The target is a bacterial DUF6948 domain-containing protein, and the sequence used here may be just one domain of it. Its binding site spans several strands and neighbouring loops, mixing hydrophobic side chains with polar and positively charged ones.

Target sequence: MTTQQQENQQGRPVLVTTAHRGVFFGYANATDGETITLTRARLCVYWSPKLRGFMGLAAHGPDADCRIGPAADITLRAITSVVEVAAEAVARFEAAPWR

The starting minibinder has 63 residues: MTFRELREILEKNEDEGMRELLRLFQEKHPDLDYSAMMQRMGAIKALVLETLNNDDENVEDYI

Here is the predicted structure of the unmutated complex.
């Protein structure tokens, strides 16, 4: 009976870069503030040079040579960029293990 | 070591904070290549300094 609600289903997938060269994958509802809150965010601890930087990571997602941290809800400061993450890259981020 | 503890050291003396982080990495990953270790340490520094409301998290859980 209610019109379908426009719910951000945990926000849109982004990579966020920060002043100390941090790179975080996560889901954001708003990216235009001084801080960004990400849900199910994962620190990209290491990615191999073959991905050609964080832009390649956003386009392709992590491979076996990458180390992707555990998921957590975080709020980030000192934002330098926000990068859209490709749909196939999202799937690779979600499948990446953490041990 | 908590995020608060490491952040306080890093903010007072970055070199000292990075030495503490290096010690933790060498204990947990003694065979890790130095270049890869430095990259991972940089990522943890960013995590500690640029996230809010995480003071009680343990650095060792992210190494």
């Amino acid at each position: 009976m209610t019109t379908q609600q426009q719910e951000n289903q945990q926000g849109r997938p982004v990579l966020v870069t920060t002043a100390h060269r941090g790179v975080f994958f996560g889901y954001a509802n708003a990216t235009d503030g001084e801080t960004i809150t990400l849900t199910r965010a994962r620190l990209c601890v290491y990615w191999s040079p073959k991905l050609r930087g964080f832009m390649g990571l956003a386009a392709h997602g992590p491979d076996a040579d990458c180390r992707i941290g555990p998921a957590a809800d975080i709020t980030l400061r000192a934002i330098t960029s926000v990068v859209e993450v490709a749909a196939e890259a999202v799937a690779r981020f979600e499948a990446a293990p953490w041990r | 070591m908590t995020f608060r503890e490491l952040r306080e050291i890093l903010e007072k003396n970055e070199d000292e904070g990075m030495r503490e982080l290096l010690r933790l990495f060498q204990e947990k990953h003694p065979d890790l290549d130095y270049s890869a270790m430095m990259q991972r340490m940089g990522a943890i520094k960013a995590l500690v300094l640029e996230t809010l409301n995480n003071d009680d998290e343990n650095v060792e859980d992210y190494i």

The binder's third helix lies across target residues F24, L43, V45, Y46 and R67 and reaches T18, H20 and R77. The loop after it pairs with the target backbone at T75. All structures and binding outcomes here come from computation, not experiment. Each candidate is made from the reference, the best design so far, and compared with it.

The first candidate changes A to T at position 43 and E to D at position 50, and is a better predicted binder. T43 still touches target L43 and V45 and adds a hydrogen bond to the V45 backbone. The shorter D50 keeps hydrogen bonds to target T18 and H20, loses one to the A19 backbone, and gains a salt bridge with R77. Either change could be responsible, and both carry forward.

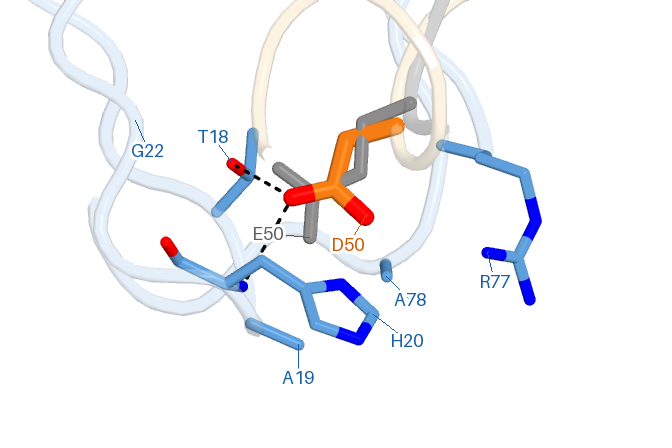
E to D at position 50, with the old side chain gray, the new one orange, and target residues including T18, H20 and R77 blue. Only one of the repeated predictions is pictured each time, with dashes for its possible hydrogen bonds; the text goes by what most predictions agree on, which may be fewer bonds.

Changing T to M at position 43 and D to E at position 50 weakens predicted binding. The binder cannot be placed reliably, so its new contacts are unknown. Both side chains grow longer, which may upset their close polar contacts.

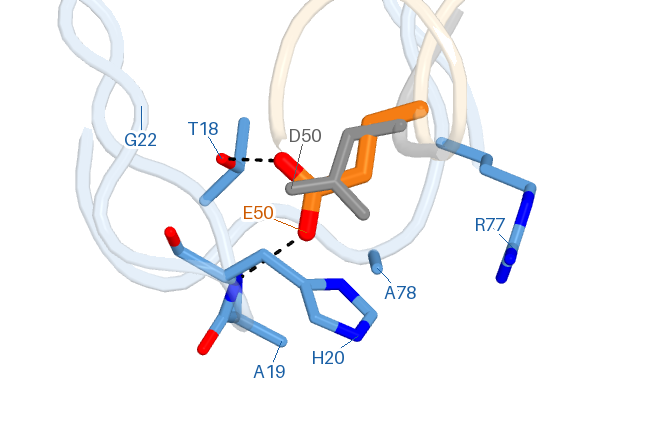
D to E at position 50, beside target T18, H20 and R77.

With D to H at position 50 and Y to V at position 62, predicted binding is much weaker. No dependable binding mode emerges. Histidine lacks the negative charge that pairs with target R77, and valine offers less surface than tyrosine for target P70.

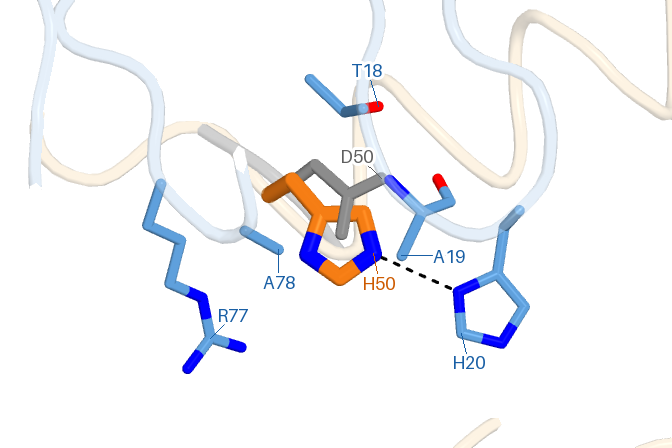
D to H at position 50, near target T18, H20 and R77.

Pairing T to M at position 43 with L to T at position 52 gives a far poorer predicted binder. Its position on the target is uncertain. Methionine has no hydroxyl for the target V45 backbone, and threonine brings less hydrophobic surface to target T75 and R77.

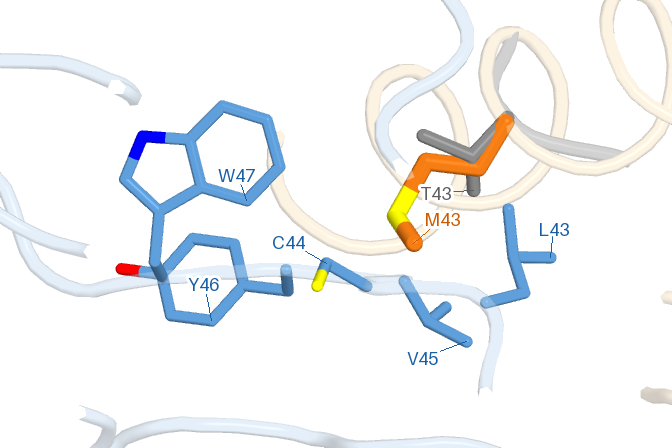
T to M at position 43, overlaid on the reference pose, with target L43, V45 and Y46.

Next come R to W at position 40 and D to N at position 61, and predicted binding is much stronger. Binder R40 sits close to target R67, putting two positive charges together. Tryptophan removes that repulsion, keeps contact with target V45 and R67, and reaches W98. Position 61 only grazes the target either way, so W40 is the likelier cause, though it is not tested alone.

Elsewhere, binder A36 and T51 gain contacts with target Y46 and I74 respectively, while binder T43 and I63 lose their hydrogen bonds to the target. This candidate becomes the reference.

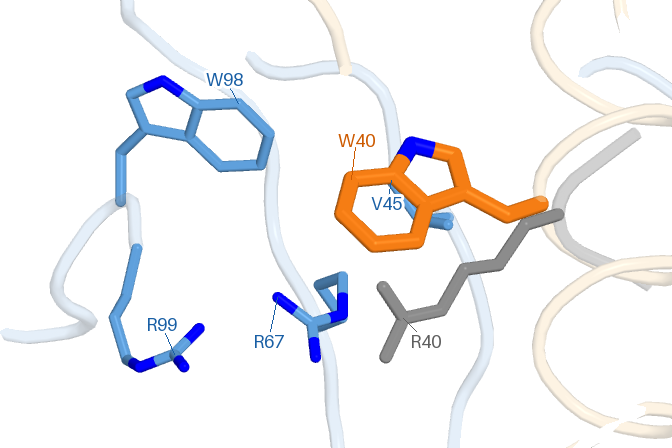
R to W at position 40, among target V45, R67 and W98.

Changing A to V at position 46 and D to L at position 50 is predicted to impair binding greatly. V46 adds contact with target F24, and L50 keeps the backbone pairing with target R77. But leucine cannot make aspartate's salt bridge or its hydrogen bonds to target T18 and H20, and extra packing seems a poor substitute.

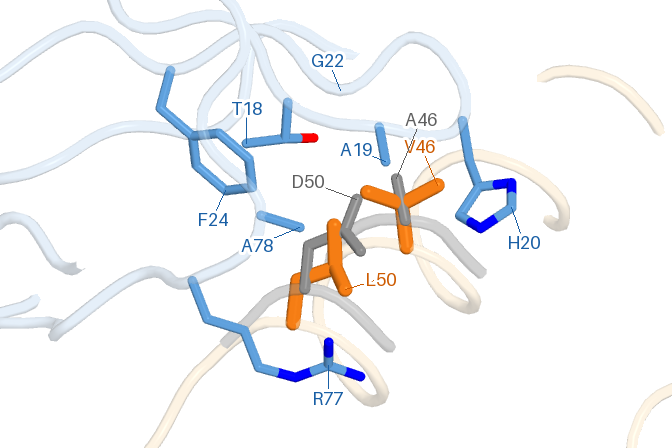
A to V at position 46 and D to L at position 50, with target H20, F24 and R77.

The candidate with D to E at position 50 and N to T at position 53 is a much poorer predicted binder. It has no trustworthy modelled placement. Since binder N53 only brushes target T75, suspicion falls on glutamate's extra length, although the starting design does accommodate it.

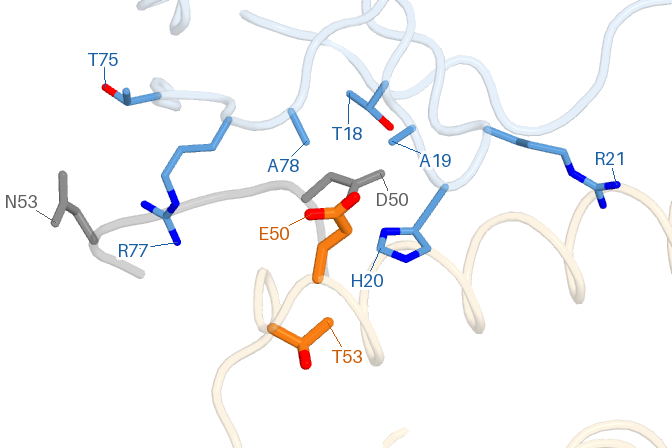
D to E at position 50 and N to T at position 53, with target H20, T75 and R77.

After T to A at position 43 and A to N at position 46, predicted binding is far weaker. A43 still touches target L43 and V45, while N46 adds contact with target G22 and a hydrogen bond to the H20 backbone. These contacts do not explain the drop, though burying a polar amide may be costly.

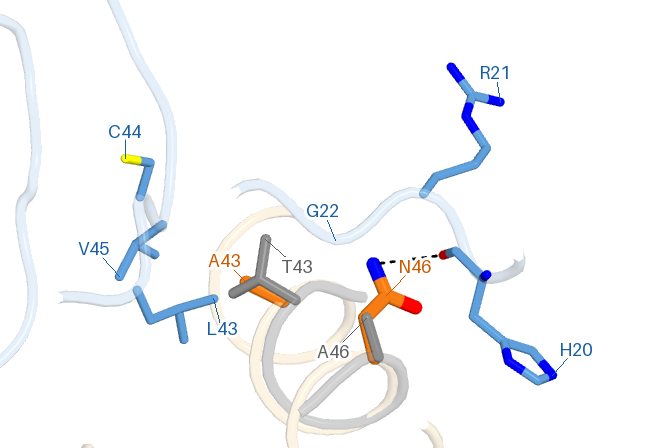
T to A at position 43 and A to N at position 46, with target H20, G22, L43 and V45.

Changing W to R at position 40 and I to L at position 63 makes a far poorer predicted binder. R40 loses target W98 and again puts a positive charge beside R67. Hydrogen bonds from binder T43 and the L63 backbone do not compensate, which supports the inference that tryptophan suits this patch.

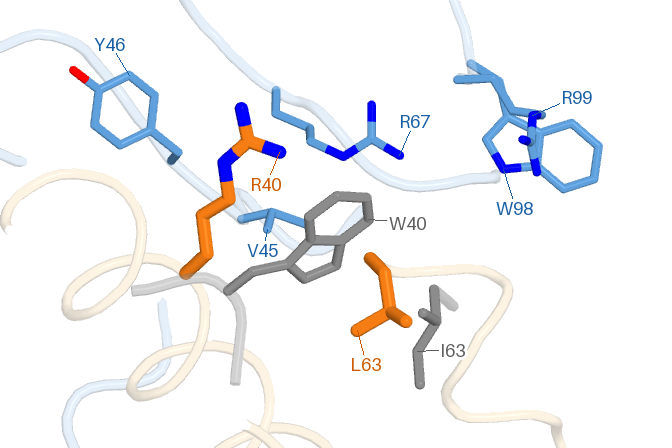
W to R at position 40 and I to L at position 63, with target V45, R67 and W98.

Together, Q to M at position 39 and L to Y at position 52 are predicted to impair binding. Each keeps its target partners, Y46 for M39 and T75 and R77 for Y52. However, binder D50 loses its salt bridge and T51 loses contact with target I74, so the larger ring may be disturbing its neighbours.

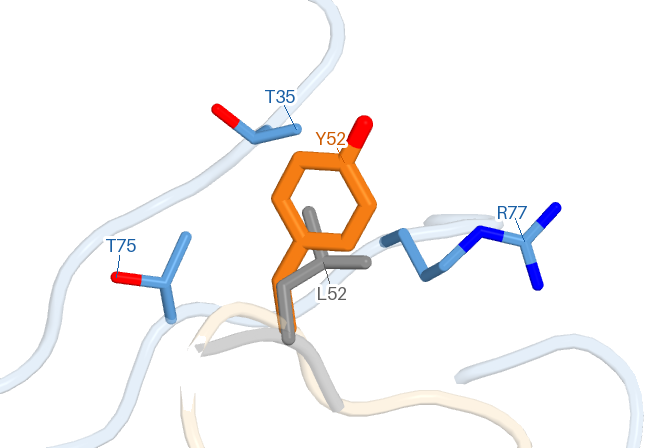
L to Y at position 52, beside target T35, T75 and R77.

With I to E at position 44 and K to A at position 45, predicted binding is much weaker. The original residues only skim target L43 and H20, and the new complex is uncertain, so contacts explain little. Replacing a hydrophobic isoleucine with a charge might unsettle the binder's own fold.

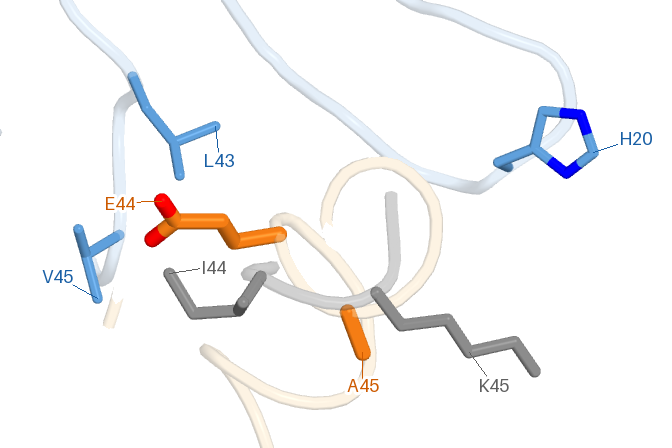
I to E at position 44 and K to A at position 45, with target H20, L43 and V45.

Changing T to E at position 43 and I to L at position 63 sharply weakens predicted binding. E43 reaches further, adding target G22 and C44 and a hydrogen bond to the V23 backbone, while L63 makes no lasting contact. Meanwhile, binder W40 loses target W98 and D50 loses its salt bridge. A long, charged side chain here may displace both.

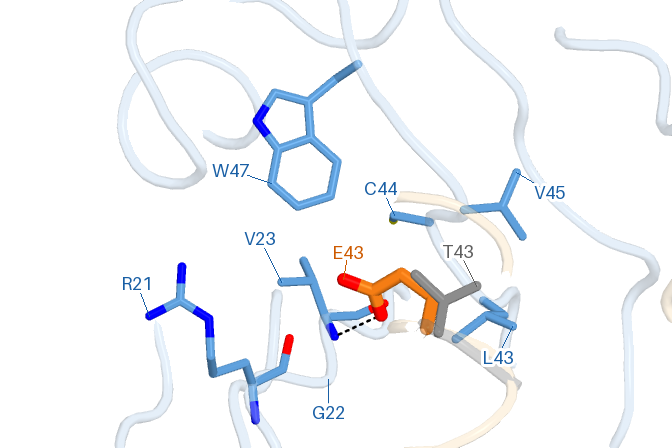
T to E at position 43, among target G22, V23, L43 and V45.

Combining D to Y at position 50 with T to W at position 51 yields a much poorer predicted binder. The modelled arrangement is unreliable. Tyrosine removes the charge facing target R77, and tryptophan may be too bulky for threonine's place against target F24 and I74.

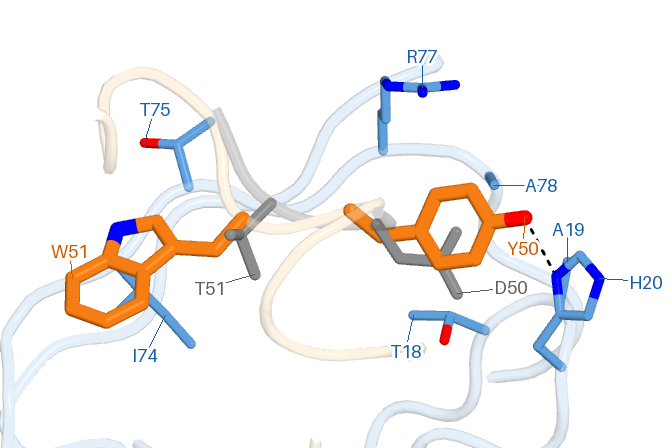
D to Y at position 50 and T to W at position 51, with target H20, I74 and R77.

The changes L to D at position 52 and N to D at position 53 are predicted to impair binding severely. No clear docking results. Although target R77 is positive, leucine's packing against it and T75 may matter more than extra charge in an already acidic loop.

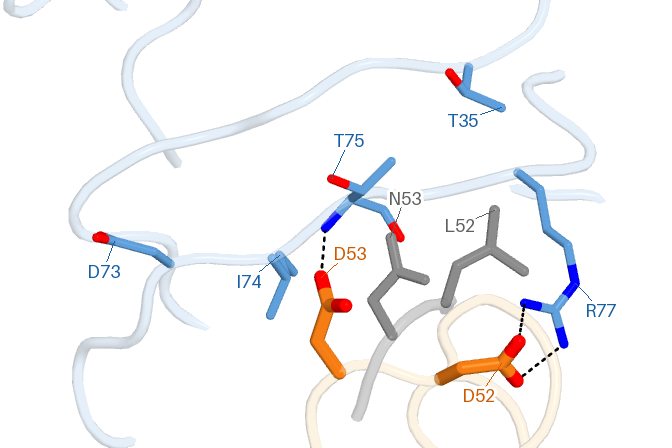
L to D at position 52 and N to D at position 53, with target D73, T75 and R77.

For A to L at position 46 with L to F at position 47, predicted binding is far weaker. In the reference, these residues rest against target H20, F24 and L43. Enlarging both may hold the helix off that surface, but the new structure is too uncertain to confirm it.

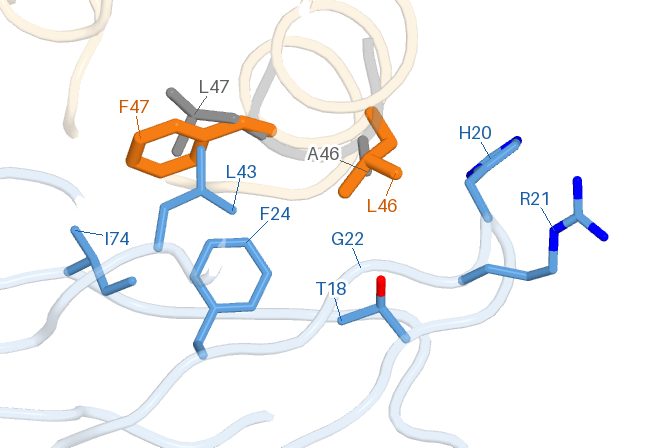
A to L at position 46 and L to F at position 47, with target H20, F24 and L43.

Changing Q to W at position 39 and L to W at position 47 gives a much poorer predicted binder. Position 39 keeps target Y46 and adds the target's W47, while binder position 47 still meets target F24 and L43. The contacts show no obvious cause, though two large rings may fit awkwardly.

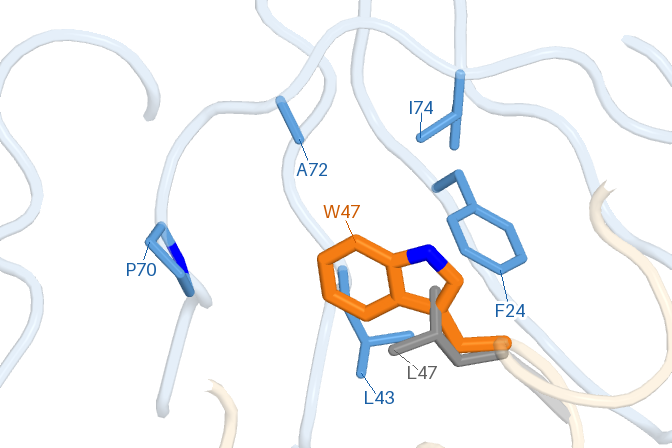
L to W at position 47, near target F24, L43 and I74.

With T to A at position 43 and L to V at position 52, predicted binding is stronger. A43 retains target L43 and V45, and V52 retains target T75 and R77, so contacts do not explain the gain. Valine favors extended backbones and may suit the pairing with T75. Both changes carry forward. Alanine's presence here also suggests that N46 was the liability when the two were combined.

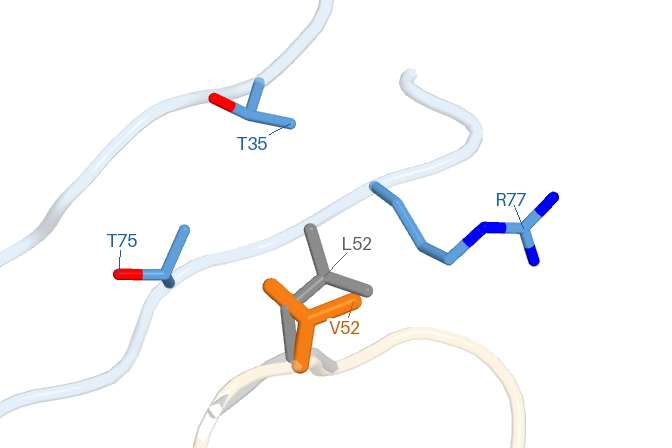
L to V at position 52, beside target T35, T75 and R77.

Changing W to T at position 40 and D to V at position 50 leaves predicted binding far weaker. T40 forms a hydrogen bond with target R67 but gives up W98. V50 touches target T18 and F24 and keeps the backbone pairing with R77, yet loses all of aspartate's polar side-chain contacts. Either loss could contribute.

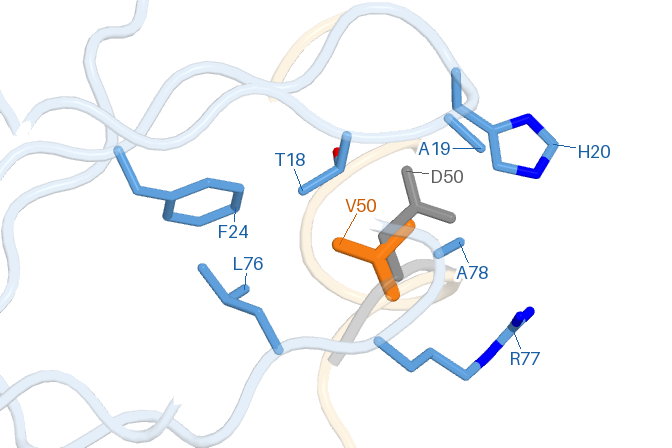
D to V at position 50, among target T18, H20, F24 and R77.

The best design overall is the candidate that brings in A43 and V52, a far better predicted binder than the start. Its net changes are R to W at position 40, E to D at position 50, L to V at position 52 and D to N at position 61.

Final sequence: MTFRELREILEKNEDEGMRELLRLFQEKHPDLDYSAMMQWMGAIKALVLDTVNNDDENVENYI

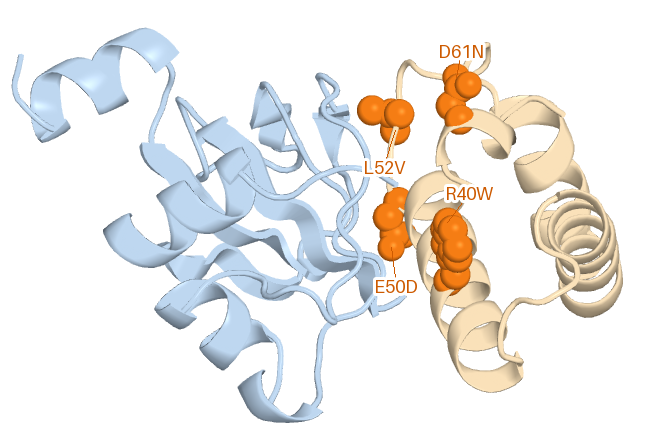
The final complex, with the target pale blue, the binder pale orange and side chains that differ from the start as orange spheres.

Because the changes come in pairs, preferences at single positions are inferences. The predictions favor a helix anchored at two places: a tryptophan at binder position 40 against target V45, R67 and W98, and a short, acidic aspartate at position 50 engaging target T18, H20 and R77. Between them, they favor small residues, A or T at position 43 and A at 46, with leucine at 47 covering target F24 and L43. Beyond the helix, they favor threonine at 51 and a compact hydrophobic residue at 52, where the backbone pairs with target T75.

The predictions argue against a positive charge beside target R67, long side chains at binder position 43, extra bulk at 46, 47 or 51, and polar residues at 52. Most consistently, every candidate that replaces the binder's D50 is a poorer predicted binder.